Mutating a minibinder against a 4'-phosphopantetheinyl transferase domain

The starting design is a 68-residue minibinder that rests two helices and their connecting loop against a 4'-phosphopantetheinyl transferase domain-containing protein from Prevotellaceae. Every structure and binding outcome here is computed, and none comes from a measurement.

Target: MIYLNDHLDQLDVEHALSLLSEQRRQQALAFKHDLGRRTCVAAYLLLCEGLQREFGIMEPPVFSYGEHGKPFIVGHPDICFNMSHCREAAICVIDSYPVGVDIESMRGYREALVRHTMSDDELLQIGQSANPELEFVRLWTMKEAVQKRSGEGIRSDMKSVLDGAGRVDTVVSADQRYVYSVAYSDQ

Starting design: KPLTPFEKYLDLLIVKKFYERRFKILNMYDGLLTQKQIKGYEAIIADLQKRIDAQSKIVAAERARRAQ

A model of the two together, with the target as the first chain:
Amino acid sequence: MIYLNDHLDQLDVEHALSLLSEQRRQQALAFKHDLGRRTCVAAYLLLCEGLQREFGIMEPPVFSYGEHGKPFIVGHPDICFNMSHCREAAICVIDSYPVGVDIESMRGYREALVRHTMSDDELLQIGQSANPELEFVRLWTMKEAVQKRSGEGIRSDMKSVLDGAGRVDTVVSADQRYVYSVAYSDQ
Amino acid sequence: KPLTPFEKYLDLLIVKKFYERRFKILNMYDGLLTQKQIKGYEAIIADLQKRIDAQSKIVAAERARRAQ
Repeated sequence: MIYLNDHLDQLDVEHALSLLSEQRRQQALAFKHDLGRRTCVAAYLLLCEGLQREFGIMEPPVFSYGEHGKPFIVGHPDICFNMSHCREAAICVIDSYPVGVDIESMRGYREALVRHTMSDDELLQIGQSANPELEFVRLWTMKEAVQKRSGEGIRSDMKSVLDGAGRVDTVVSADQRYVYSVAYSDQ
Repeated sequence: KPLTPFEKYLDLLIVKKFYERRFKILNMYDGLLTQKQIKGYEAIIADLQKRIDAQSKIVAAERARRAQ
């Protein structure tokens, strides 16, 4: 399931810090500025919400790395999840199979990045769009979600990332401030 | 319109900075990169630096040629 918070300004950060594991609290307190701390806390609380709703897990999750460096929730290694944030929102996805999520604000458009990351067909698609900036952000979030799903190294050839990528769902926020994509493992 | 050698150099700087910032965010905020993802980001950033260095030499050679 997908858990989203796009009202980060309404988060009571002081109260929220008391809800974190000690591990996550230390990460949150390392940020010097409110936005960094707020997004760190918000993403973790979305995971907490999902664990409670889907599995009845009440303990704050603690992360560890397995023998091969894959992150997992201590005591629940079979729960697949992924988190992401941007200035406007935090998101967490929980699934039974490997899953990736990426959320980006509309501020991320750069022509240099478009030239570096988009295939010739994707460049045509962007150029033919009624909103090329939105189309770029949509494609970019899809590429990021696909790479996060696998946990494999990021590819130097970003242009072919979506070839054979399987199910990738994309949502544009109603106010068009952000876009997110979720890459599922088909079963 | 094709990019000049200097514009290509600037593009590479922008892309490298983007990947450096992206890597820092994912590593600090989400804290859940696999070892393969970490090595992948490091390799891409290193490759971009090599390409920047090569492109810088192309720009310097063009400027030296035009100064003659």

On the binder's first helix, Asp11 forms a salt bridge with target Arg115, Phe18 lies against target Leu113 and Trp140, and Arg22 pairs with target Asp102, Glu104 and Glu144. The binder's loop sets Tyr29 beside target Thr39 and His85, and its second helix runs along target Gly151, Glu152 and Ile154. Each mutant is built on and compared with the working design, the best so far.

In short, what is the expected effect of T34S with R51H on binding?

Result: Little change is expected, and neither is kept. Binder Ser34 preserves the hydrogen bond to the backbone of target Gly151 but loses threonine's packing there and on target Lys70. Binder His51 gives up only a marginal contact with target His116.

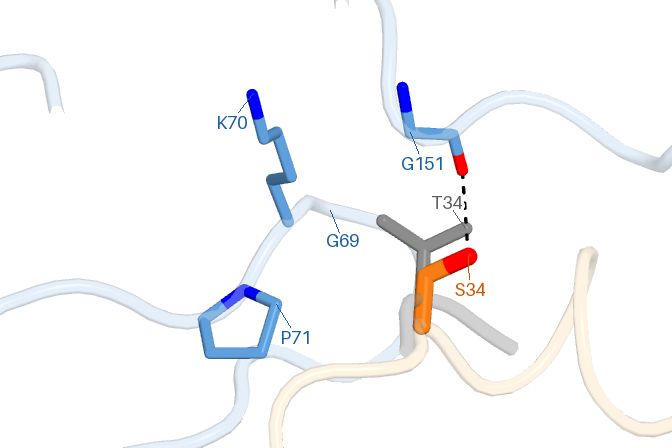
T34S near target Lys70 and Gly151, with the old side chain gray, the new one orange and target residues blue. These views use one predicted model apiece and draw its polar contacts as dashes; a bond that most other predictions lack is treated as absent in the text.

Should a mutant with L32A and K36A be a priority to make?

Result: Yes, predicted binding rises, and it becomes the working design. Binder Ala32 loses leucine's contacts with target Phe63, Pro71 and Phe81, while Ala36 touches target Glu152 as lysine does. These contacts do not explain the gain.

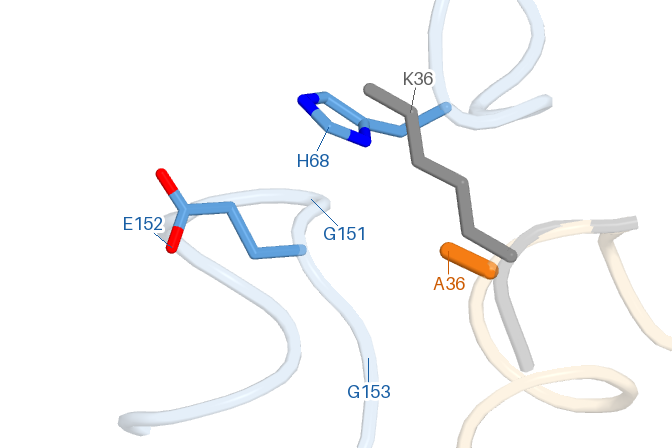
K36A near target Gly151, Glu152 and Gly153, with the old binder laid onto the new pose.

Is A32L expected to increase affinity?

Result: Yes, an increase is expected, and the leucine is kept. Binder Ala32 grazes target Arg24 and Leu32 only grazes target Gln27, so the contacts offer no clear reason. The working design now differs from the start by K36A alone, which credits that mutation with the earlier gain.

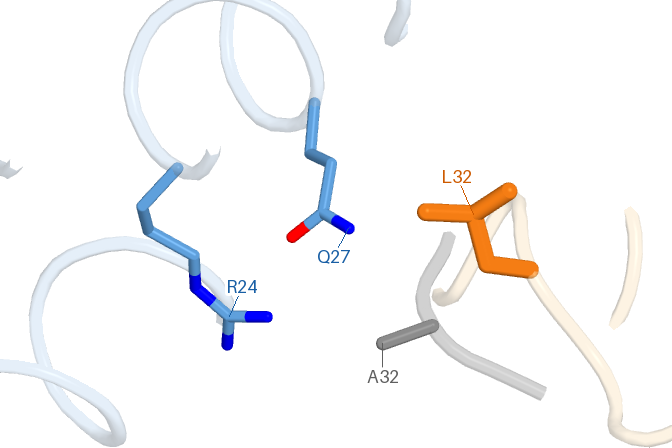
A32L beside target Arg24 and Gln27.

Is there cause to worry about binding with Y19F, E20Q and A36Y?

Result: No, binding is predicted to improve, and all three carry forward. Where binder Ala36 meets only target Glu152, Tyr36 lies among target His68, Gly69, Lys70, Gln147, Lys148, Gly151, Gly153 and Ile154, hydrogen bonding to the backbones of Gln147 and Gly153. Glycines leave backbone exposed, which plausibly suits a flat ring tipped with a hydroxyl. Binder Phe19 keeps target Trp140 and adds Leu113, while position 20 has no lasting contact either way. This mutant alone cannot divide the credit.

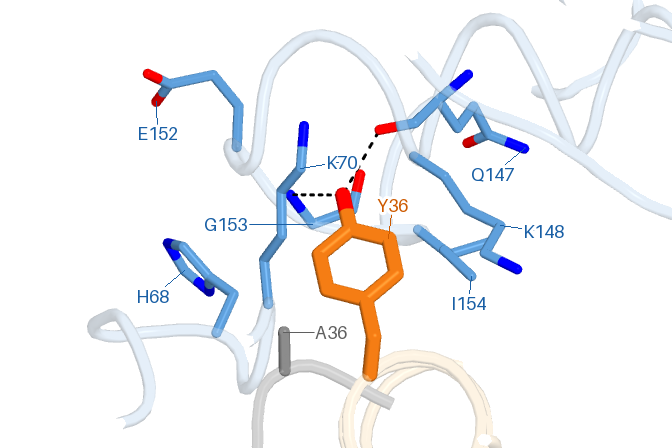
A36Y among target His68, Lys70, Gln147 and Gly153, with the old binder laid onto the new pose.

Would Y36A hurt the binder's grip on the target?

Result: Yes, modelled binding weakens greatly, so tyrosine stays. Binder Ala36 falls back to touching target Glu152, both hydrogen bonds vanish and the pose shifts. This single mutation shows how heavily the working design depends on Tyr36, probably as an anchor for its second helix.

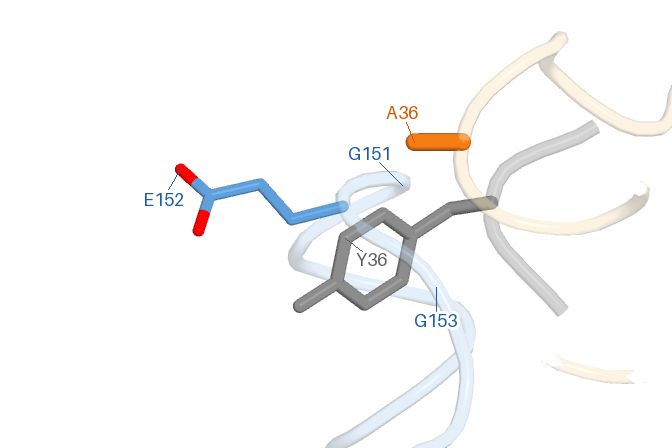
Y36A near target Gly151, Glu152 and Gly153, with the old binder laid onto the new pose.

What effect are F19L, Q35N and L48F expected to have?

Result: They are expected to diminish binding sharply and are dropped. Binder Leu19 loses the ring's contacts with target Leu113 and Trp140. Binder Gln35 rests on target Tyr65 and Gly69, whereas the shorter Asn35 only brushes Gly69. Binder Phe48 gains closer contact with target His116. Reduced reach at 19 or 35 is a likely cause, but neither is isolated.

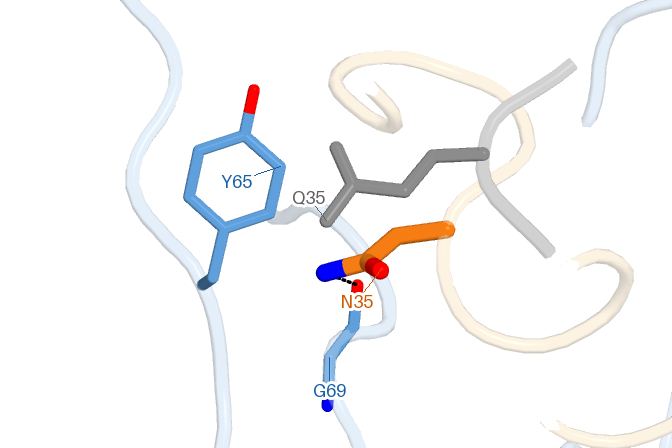
Q35N beside target Tyr65 and Gly69.

Does I14M with L48Q deserve priority?

Result: Not particularly; predicted binding is about the same, and the working design stands. Binder Met14 keeps isoleucine's contact with target Ala112 but loses Arg110, and Gln48 skims target His116 much as leucine does. Both positions appear to allow some variation.

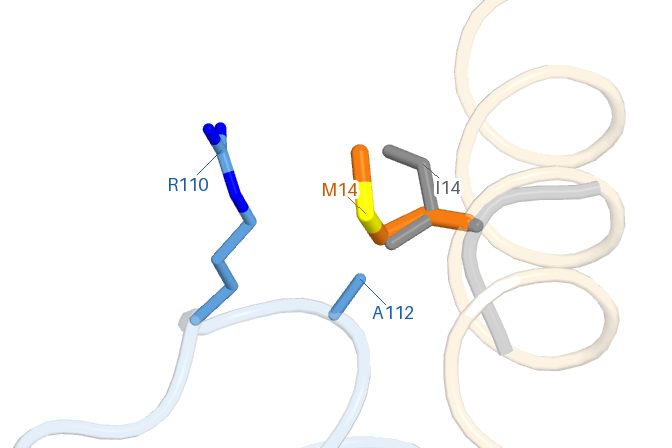
I14M beside target Arg110 and Ala112.

Are F19L, Y36Q and I44M expected to raise affinity?

Result: No, a large decrease is expected, and none is kept. Binder Gln36 trades the tyrosine's network for target Glu152, Leu19 hardly reaches target Trp140, and the pose moves. Binder Met44 gains packing on target Ile154 and Met158 without rescuing the mutant. Glutamine's polar tip seems a poor substitute for the ring, though the other mutations may share the blame.

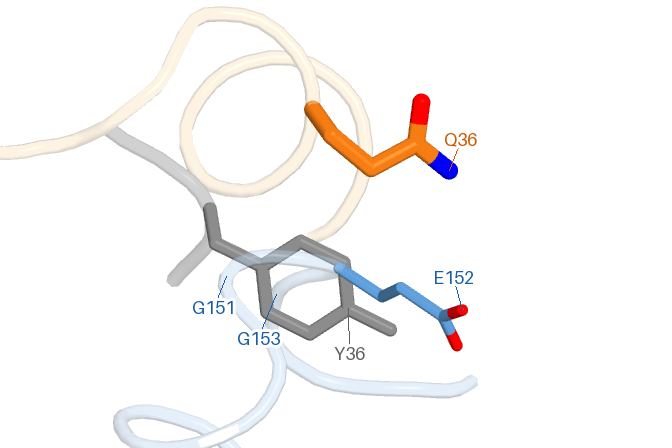
Y36Q near target Gly151, Glu152 and Gly153, with the old binder laid onto the new pose.

Should I14M, L33M and Y41E raise concern about binding?

Result: No, they leave predicted binding about level, and the working design is unchanged. Binder Met33 retains leucine's contacts with target Thr39, Ala43, Met83 and His85, losing only Ser84, as befits a similar hydrophobic side chain. Binder Met14 holds target Arg110 but not Ala112. Binder Glu41 loses tyrosine's hydrogen bond to target Glu144, suggesting that bond is dispensable here.

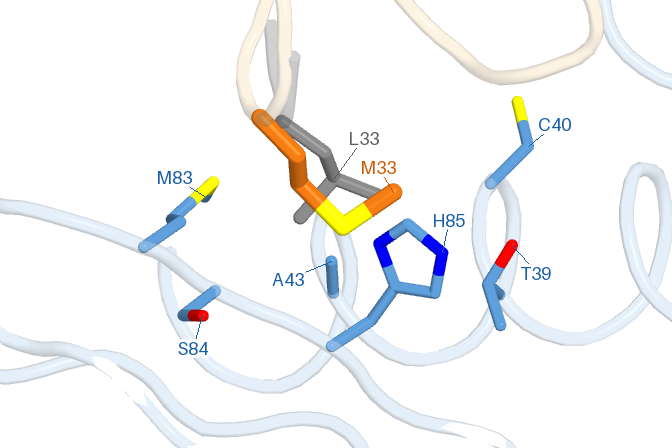
L33M among target Thr39, Ala43, Met83 and His85.

Would M28L with L32V loosen the binder's hold?

Result: Yes, computed binding weakens, and both are set aside. In the working design, binder Leu32 now nestles against target Phe63, Pro71 and Met83, with a backbone hydrogen bond to target Tyr65. Valine makes no stable contact, perhaps being too short for this hydrophobic patch. Binder Leu28 also loses methionine's contact with target His33, so the cost may be shared.

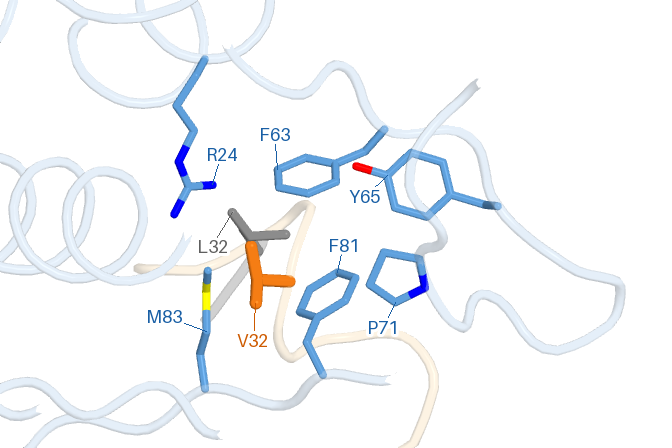
L32V near target Phe63, Tyr65, Pro71 and Met83.

Briefly, how are D11E and Y29L expected to affect binding?

Result: They are expected to diminish it greatly, and neither carries forward. Binder Glu11 keeps aspartate's contact with target Ala112 and salt bridge with Arg115. Binder Tyr29 spans target Leu35, Gly36, Thr39 and His85, whereas leucine meets only target Phe31 and His85. Losing the broad ring is the likelier cause, though it is not tested alone.

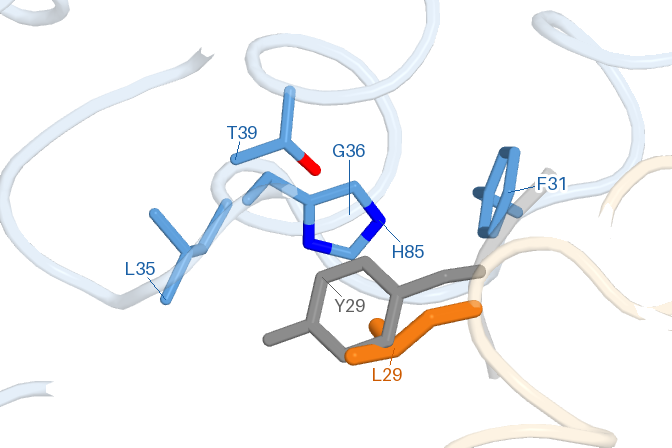
Y29L near target Phe31, Leu35, Thr39 and His85.

Should V15F, Y36K and K39E be prioritized together?

Result: No, predicted binding falls steeply, and the mutant is dropped. Binder Lys36 forms a salt bridge with target Glu152 but forfeits the tyrosine's contacts, and the pose shifts. Binder Phe15 exchanges target Ala112 for Thr117, and Glu39 loses lysine's contact with target His68. The new charge pair apparently cannot offset the combined losses.

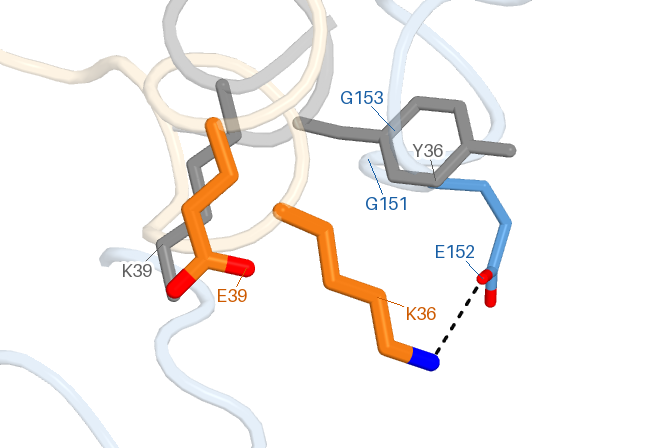
Y36K and K39E with target Gly151, Glu152 and Gly153, the old binder laid onto the new pose.

Is higher affinity expected from F18Q, D30E and Y36V?

Result: No, a large decrease is expected, and the working design stays. Binder Val36 keeps only target Gly69 and Lys70. At binder position 18, glutamine loses the aromatic partners, target Tyr109 and Trp140. Binder Glu30, despite its unchanged charge, loses aspartate's salt bridge with target Arg24. Any of these losses could matter.

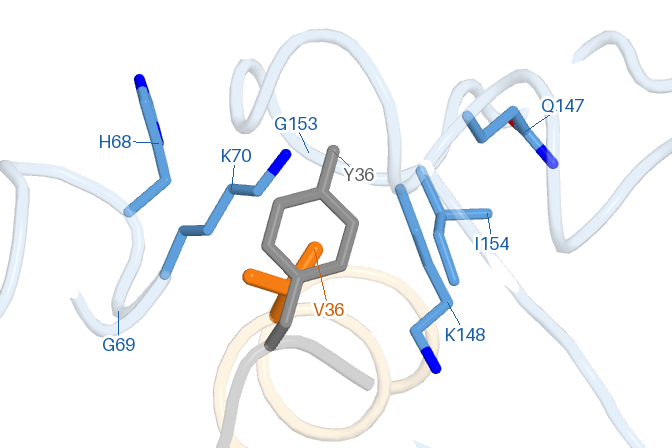
Y36V among target Gly69, Lys70, Gln147 and Gly153.

Are D11E, Y36A and G40E a worry for binding?

Result: Yes, binding is predicted to be far worse, and none is kept. The mutant cannot be placed reliably on the target, so its contacts are unknown. Y36A is already costly alone. Binder Gly40 sits just within reach of target Ile154, where glutamate might cause crowding, but that is conjecture.

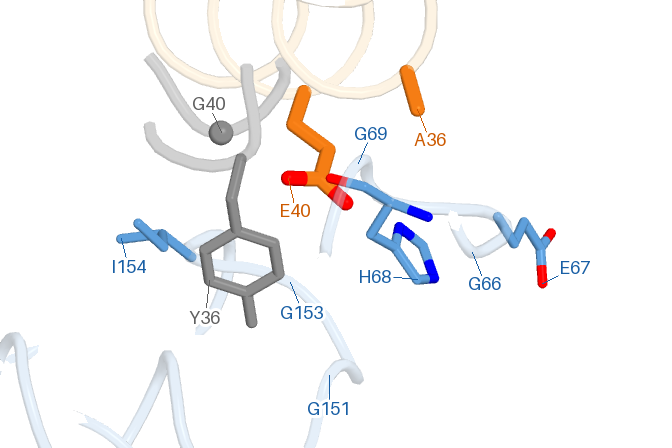
Y36A and G40E near target His68, Gly153 and Ile154, with the mutant laid onto the earlier design's pose.

Would I14V with Y29E hurt the binder's grip?

Result: Yes, modelled binding weakens, and both are dropped. Binder Val14 retains target Arg110 and Ala112. Binder Glu29 hydrogen bonds to target His85 but abandons Leu35, Gly36 and Thr39. As with leucine at this position, lost ring packing is a plausible cause.

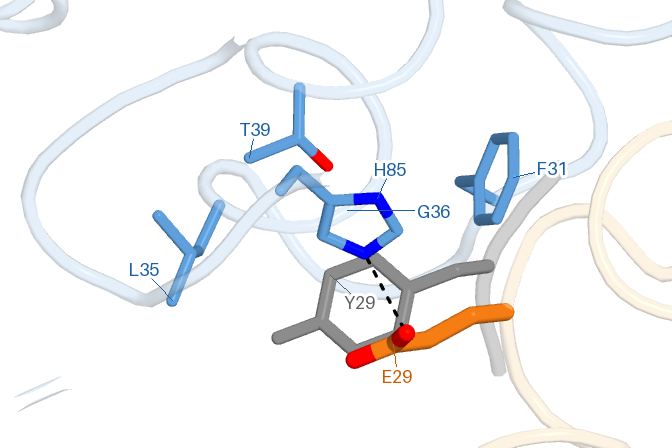
Y29E near target Leu35, Gly36, Thr39 and His85.

The best design overall comes from the mutant with Y19F, E20Q and A36Y. Relative to the start it carries Y19F, E20Q and K36Y, and it is predicted to bind far better, with a confidently modelled interface.

Final design: KPLTPFEKYLDLLIVKKFFQRRFKILNMYDGLLTQYQIKGYEAIIADLQKRIDAQSKIVAAERARRAQ

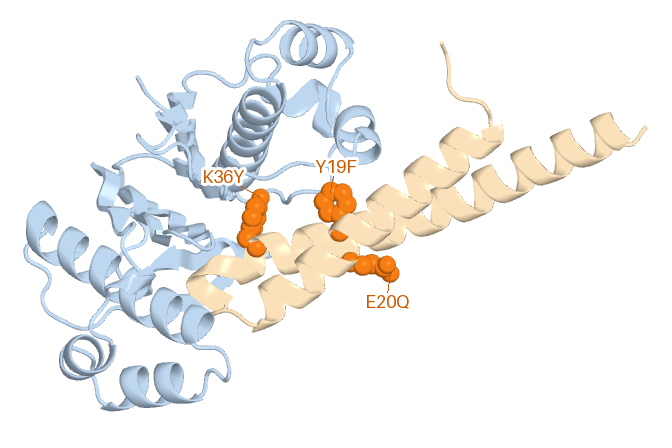
The whole final complex, with the target pale blue, the binder pale orange and the side chains that differ from the start as orange spheres.

The predictions favor, most clearly, tyrosine at binder position 36, filling the site between target His68 to Lys70 and Gln147 to Ile154 and hydrogen bonding to backbone. Evidence from combined mutations also favors aromatic rings at binder positions 18 and 19 against target Leu113 and Trp140, and tyrosine at 29 across target Leu35, Gly36, Thr39 and His85. It likewise supports leucine at 32 for the hydrophobic patch around target Phe63, and leucine or methionine at 33. Binder Asp11 and Asp30 supply salt bridges to target Arg115 and Arg24, while binder positions 14 and 41 look more tolerant.

The predictions argue against replacing binder Tyr36 with a small or flexible side chain, even one that gains a salt bridge. They also disfavor combinations that remove the rings at binder positions 18, 19 or 29, or shorten the final design's side chains at 32 or 35.